Q: The target is a PqqD family protein from unclassified Deltaproteobacteria, possibly a single domain of it: MNGNPVQVEGLEINEVVDGFIIYDSKTDRVHVLNHTAAFILQLCNGKHSIEEILEITQKAYSLPSIPEAEIREHVDRLTKEGLIRYD

The starting binder is a nanobody: QVQLQESGGGLVQAGGSLRLSCAASGNILSIASMGWYRQAPGKERELVASINIFGRIRYADSVKGRFTISRDNAKNTVYLQMNSLKPEDTAVYYCAARLISYIGGPGGYSEGKDYWGQGTQVTVSS

Computed backbone of the complex, before any changes:
């Protein structure tokens, strides 16, 4: 059973009009996130399960249904790029 | 496909200087953090200097004040000026490009990828 997603340490997060630009000092890589990915990243604080993130996102965007596949893909991409881990 | 080619290595006496060049294929400098790494025999590869797309520069503590990274976007080339060379700087020097990752952009997901050059030998004699 995976824990809750949490942002890794060492990220310099810069909010921009289109989302986030993130510099990771450990890898010297830049990441560009759109508004949705940035919103999800902000929820990755170790206090929310994936299921809670789904509900929070649906409510925040006033969506008629939970876009589970899309949100899970964003979480998977954030994990793959080393921006979050499960604790 | 990104290709990186280092040049400018060689044998130099301690206290001397060398200038390394890294020519990149395509117009990559606007979408990648560029860096120089080195690996001495029996040691792991380590960062020497890097410059990201915003111009932010990092140096290893061991080279600060002696080495300077720069870039020429028109020539698609990154440079490492190495002054006051020491025998401890002897290593193979590699150029690297660390592409930007995009998560959720107009074109969808674009994975961050790393590209490495073949390496160029720098040997500093005492």
């Amino acid at each position: 059973m995976n824990g809750n997603p949490v942002q890794v340490e060492g990220l310099e997060i810069n909010e921009v009009v289109d989302g986030f630009i993130i510099y990771d000092s450990k890898t010297d890589r830049v990441h560009v996130l759109n508004h949705t990915a940035a919103f999800i990243l902000q929820l990755c604080n170790g206090k929310h399960s994936i299921e809670e993130i789904l509900e929070i996102t649906q409510k925040a965007y006033s969506l008629p249904s939970i876009p589970e596949a899309e949100i899970r893909e964003h979480v998977d991409r954030l994990t793959k790029e080393g921006l979050i881990r499960y604790d | 496909q990104v290709q990186l080619q280092e040049s400018g290595g060689g044998l130099v006496q301690a206290g001397g200087s060398l200038r390394l060049s890294c020519a990149a294929s395509g117009n990559i400098l606007s979408i990648a953090s560029m860096g120089w790494y080195r690996q001495a025999p029996g040691k792991e590869r380590e960062l020497v200097a890097s410059i990201n797309i915003f111009g932010r520069i990092r140096y290893a503590d061991s080279v600060k004040g002696r080495f300077t990274i720069s870039r020429d976007n028109a020539k698609n080339t990154v440079y490492l000026q190495m002054n006051s060379l020491k025998p401890e700087d002897t290593a193979v020097y590699y150029c690297a490009a660390r592409l930007i990752s995009y998560i959720g952009g107009p074109g969808g997901y674009s994975e961050g990828k790393d590209y490495w050059g073949q390496g160029t030998q720098v040997t500093v004699s005492s």

With each chain numbered sequentially, where do they meet?

A: The nanobody's CDR3 pairs backbone to backbone with the target strand carrying Val30 and Val32, and reaches helical residues Arg77 to Glu81. CDR1 and CDR2 approach target Asp28, with CDR2 extending to Tyr23 and Glu12. All structures and outcomes here are computer predictions, not measurements.

Q: Binder Ser101 pairs with that strand, hydrogen-bonds to target His31 and touches Glu81. What does Ser101Asn do?

A: It ranks lower, with no reliable placement on the target. The longer side chain may crowd the paired backbones.

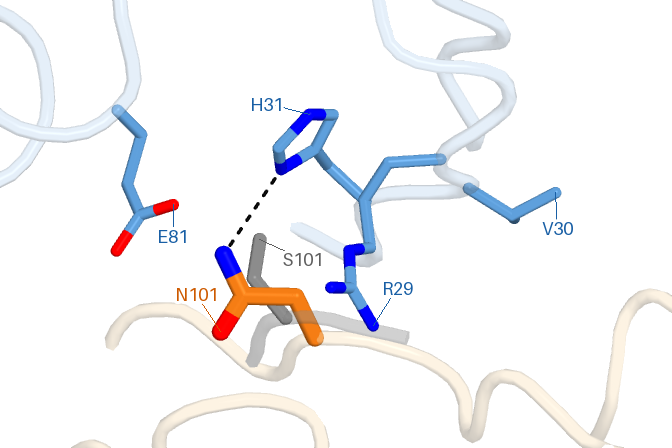
Ser101Asn near target Val30, His31 and Glu81, with the old side chain gray, the new orange and target residues blue. The close-ups each come from a single predicted structure, whose polar contacts are dashed; only those that persist from model to model count as bonds in the text.

Q: Binder Arg98 hydrogen-bonds to target Thr27's backbone but lies near the like-charged Arg29. How about Arg98Ser?

A: The modelled interaction gets weaker, and the docking becomes uncertain. Serine removes the repulsion but probably cannot reach Thr27.

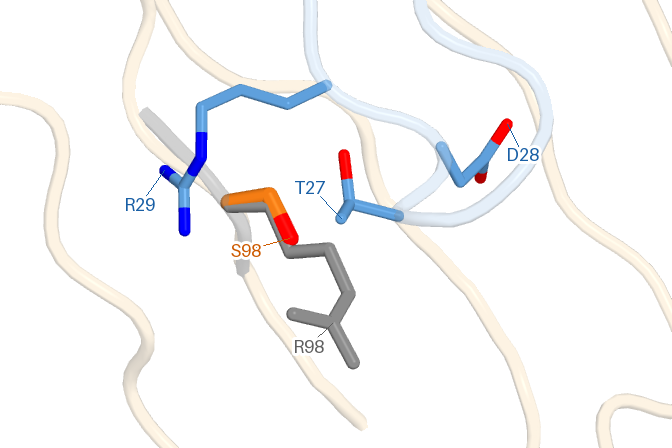
Arg98Ser near target Thr27, Asp28 and Arg29.

Q: Binder Gly112 makes a backbone hydrogen bond to target Glu81. And Gly112Tyr?

A: That ranks lower and yields no dependable complex. The loop may lack room for a ring, or need glycine's flexibility.

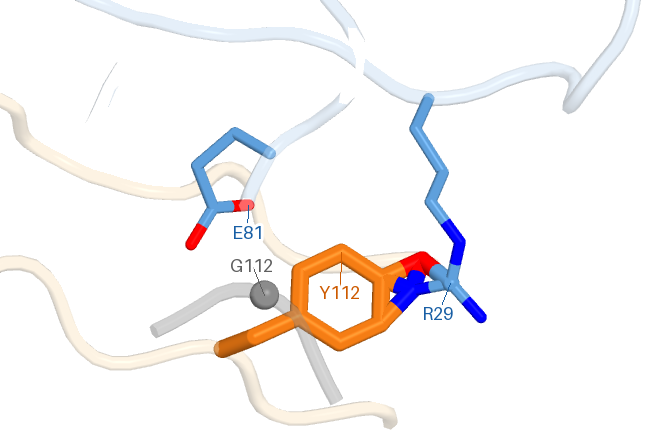
Gly112Tyr near target Arg29 and Glu81.

Q: Binder Gly104 bonds through its backbone to target Asn34. What about Gly104Thr?

A: The ranking is essentially unchanged. Threonine keeps that backbone bond, and its side chain apparently adds little. The starting sequence remains the working design.

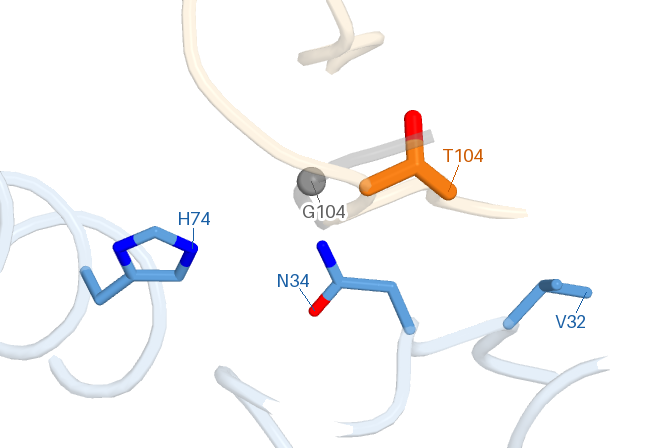
Gly104Thr near target Val32, Asn34 and His74.

Q: Binder Tyr109 lies against target Arg77 and Glu81, hydrogen-bonding to the latter. What follows from Tyr109Asp?

A: A weaker modelled interaction, without a clear binding mode. Aspartate gives up the ring's broad surface and could repel Glu81.

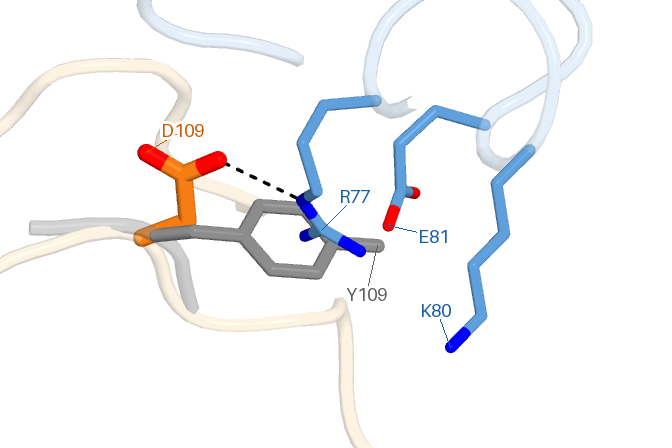
Tyr109Asp near target Arg77, Lys80 and Glu81.

Q: Binder Ile103 pairs with the target backbone and nestles among Leu33, Ala37, Arg77, Leu78 and Glu81. How does Ile103Tyr fare?

A: It ranks lower, and its position on the target is unresolved. This largely nonpolar pocket is probably too tight for tyrosine.

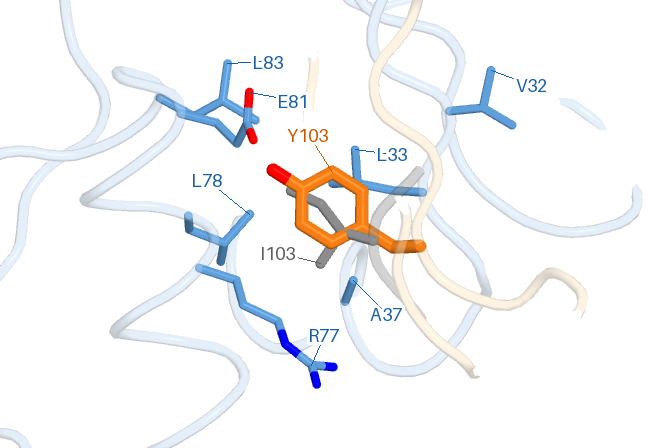
Ile103Tyr among target Leu33, Ala37, Arg77, Leu78 and Glu81.

Q: Back at binder Arg98, with its bond to target Thr27, what does Arg98Asn give?

A: The modelled interaction weakens, again with no trustworthy arrangement. Both short, neutral replacements fall behind, suggesting that arginine's reach outweighs the nearby like charge.

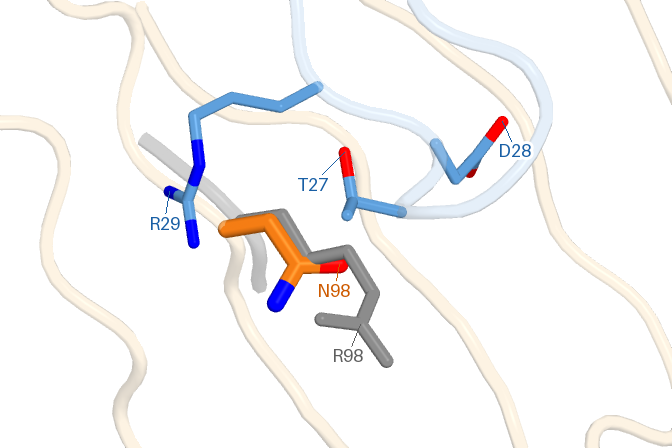
Arg98Asn near target Thr27, Asp28 and Arg29.

Q: Binder Ile100 rests on target Val30. What happens with Ile100Arg?

A: It ranks far higher and becomes the working design. Arginine still touches Val30, presumably through its nonpolar stem. Binder Arg58 gains a hydrogen bond and packing with target Tyr23, and Arg98 settles against Thr27, while Phe54, Arg56 and Ile103 lose some packing. The new charge has no evident partner, so the contacts don't readily explain so large a gain.

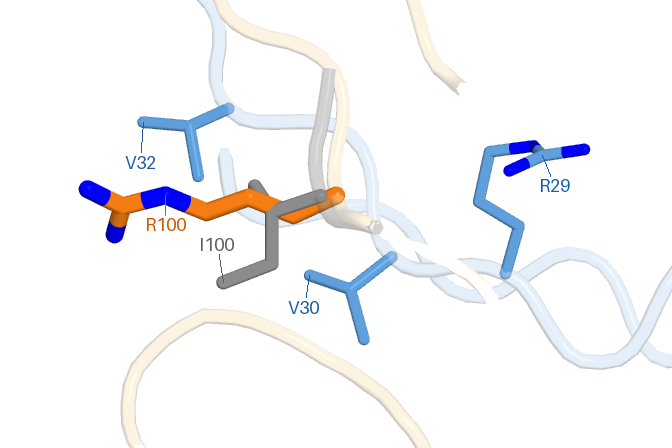
Ile100Arg near target Arg29, Val30 and Val32.

Q: Binder Ala32, in CDR1, has no consistent target contact. What about Ala32Gly?

A: The modelled interaction gets stronger, so this mutation joins the working design. Glycine only grazes target Val30, but binder Phe54 returns to Val30 and Arg58 shifts its packing from Tyr23 to Asp28. Removing the methyl group may let the loops settle differently.

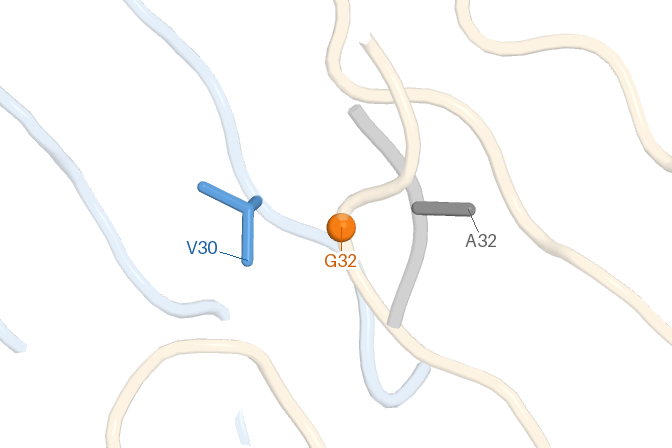
Ala32Gly near target Val30.

Q: Binder Asn52 just brushes target Tyr23. And Asn52Gly?

A: It ranks far lower. Position 52 loses touch with the target, while binder Arg98 gains contact with Asp28. So faint a lost contact hardly explains the drop; asparagine may support CDR2's shape.

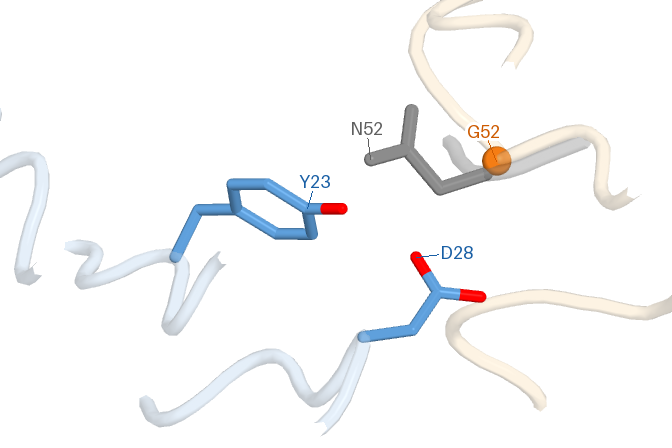
Asn52Gly near target Tyr23 and Asp28.

Q: What if that light touch on target Tyr23 comes from a longer amide, Asn52Gln?

A: The modelled interaction is much weaker. Glutamine does lean on Tyr23, and binder Arg98 gains a salt bridge to Asp28, but Phe54 leaves Val30 and Arg58 loses its packing on Asp28. With smaller and larger residues both falling behind, asparagine's particular fit seems to matter.

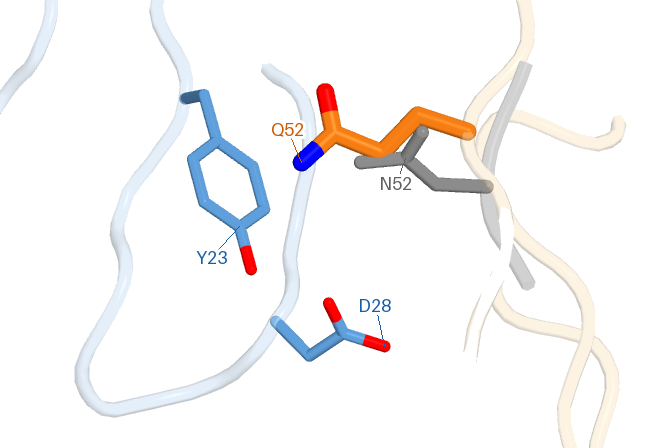
Asn52Gln near target Tyr23 and Asp28.

Q: Binder Tyr109 still spans target Arg77 and Glu81. How does Tyr109Ile compare?

A: It ranks much lower. Isoleucine touches Glu73 and Arg77 instead, and binder Ser101 and Gly112 also lose Glu81. Tyrosine may hold this stretch of CDR3 against that glutamate.

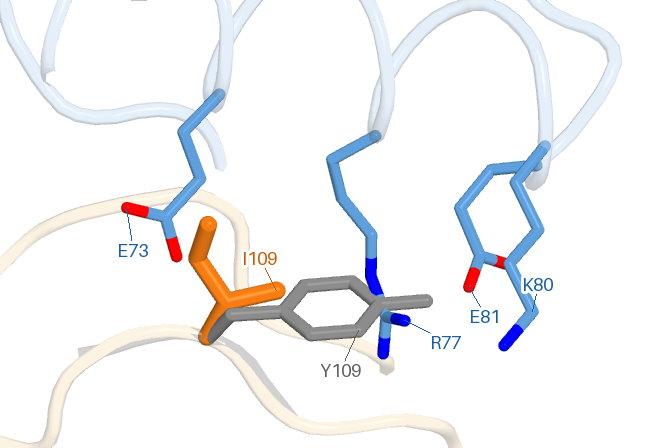
Tyr109Ile near target Glu73, Arg77, Lys80 and Glu81.

Q: And exchanging the same tyrosine, with its bond to target Glu81, for a polar residue, Tyr109Gln?

A: The modelled interaction gets weaker. Glutamine meets target Glu73 and Arg77 and hydrogen-bonds to His74, but both it and binder Gly112 miss Glu81. None of the replacements appears to match a ring combining broad packing with a well-placed hydroxyl.

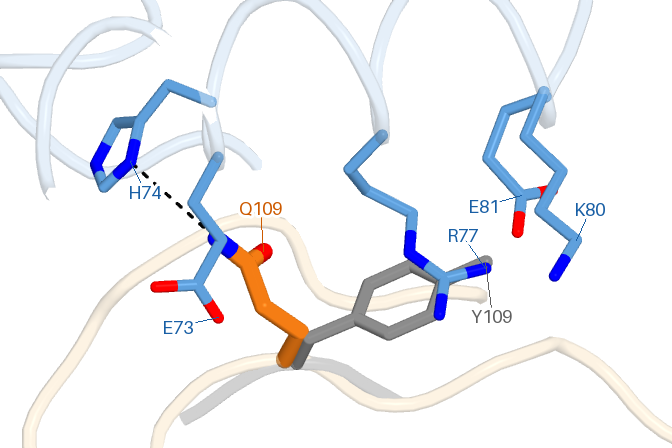
Tyr109Gln near target Glu73, His74, Arg77 and Glu81.

Q: Binder Asp114 forms a salt bridge with target Arg29. What comes of Asp114Trp?

A: A lower ranking. Tryptophan finds no lasting contact, and binder Arg98 loses its Thr27 bond and lies against Arg29. Aspartate probably helps offset these neighbouring positive charges.

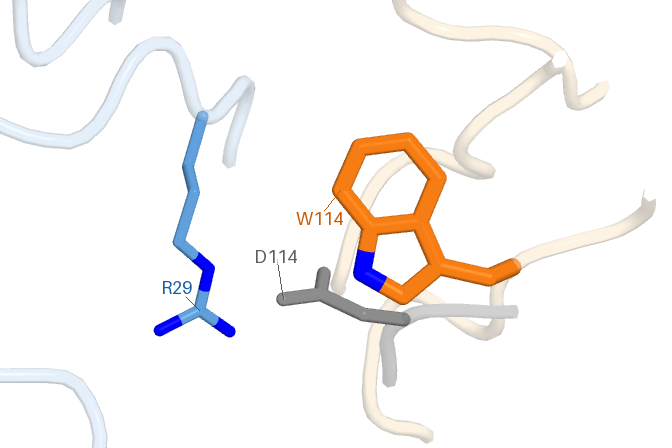
Asp114Trp near target Arg29.

Q: Binder Arg58 salt-bridges target Asp28 and hydrogen-bonds to Ser25's backbone. What about Arg58Tyr?

A: This weakens the modelled interaction. Tyrosine makes no sustained contact, and binder Arg98's bond to Thr27 goes too. This acidic loop seems to suit a long, positive hydrogen-bond donor.

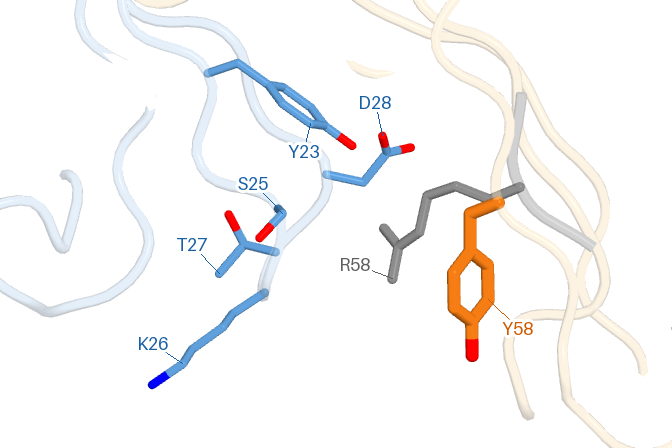
Arg58Tyr near target Tyr23, Ser25 and Asp28.

Q: In the working design, binder Ser33 only skims target Asp28. What does Ser33Val do?

A: It ranks higher and is kept. Valine sits against Asp28, binder Arg98 gains a bond to that residue's backbone, Asn52 closes on Tyr23, and Phe54 trades Val30 for Asn14. Gly112's bond to Glu81 is lost. Valine plausibly fills space that serine leaves open.

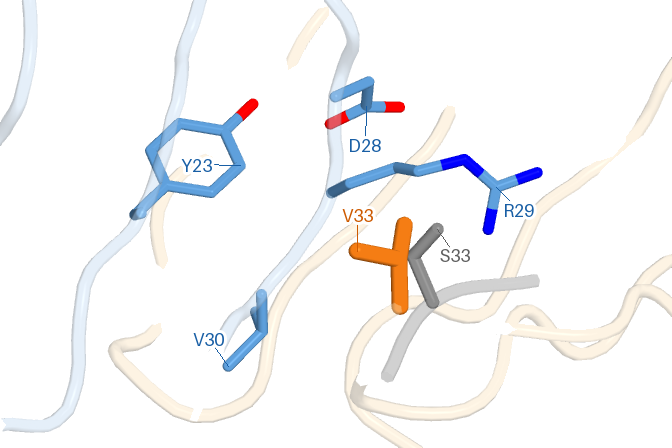
Ser33Val near target Tyr23, Asp28, Arg29 and Val30.

Q: Which design comes out best overall?

A: Ala32Gly/Ser33Val/Ile100Arg, which ranks far above the start and has a confidently predicted interface: QVQLQESGGGLVQAGGSLRLSCAASGNILSIGVMGWYRQAPGKERELVASINIFGRIRYADSVKGRFTISRDNAKNTVYLQMNSLKPEDTAVYYCAARLRSYIGGPGGYSEGKDYWGQGTQVTVSS

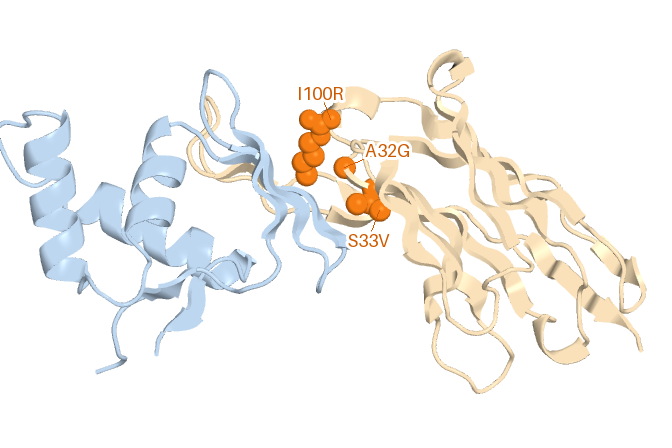
The final complex, target pale blue and binder pale orange, with side chains that differ from the start as orange spheres.

Q: So what does this target want from a binder?

A: The predictions favor a CDR3 paired with the target strand from Val30 to Asn34, with a small serine at binder position 101 and an aliphatic isoleucine at 103 in the pocket by target Leu33 and Leu78. They favor arginine at 100 over target Val30, and tyrosine at 109 against Arg77 and Glu81.

Around target Asp28 and Arg29, they favor complementary charges from binder Arg58 and Asp114, the long reach of Arg98, and compact packing from Val33 beside Gly32. Near target Tyr23, asparagine is preferred at binder position 52.

They argue against added bulk at binder positions 101, 103 and 112, shortening Arg98, resizing Asn52, replacing Tyr109, or trading the salt bridges at 58 and 114 for aromatic rings.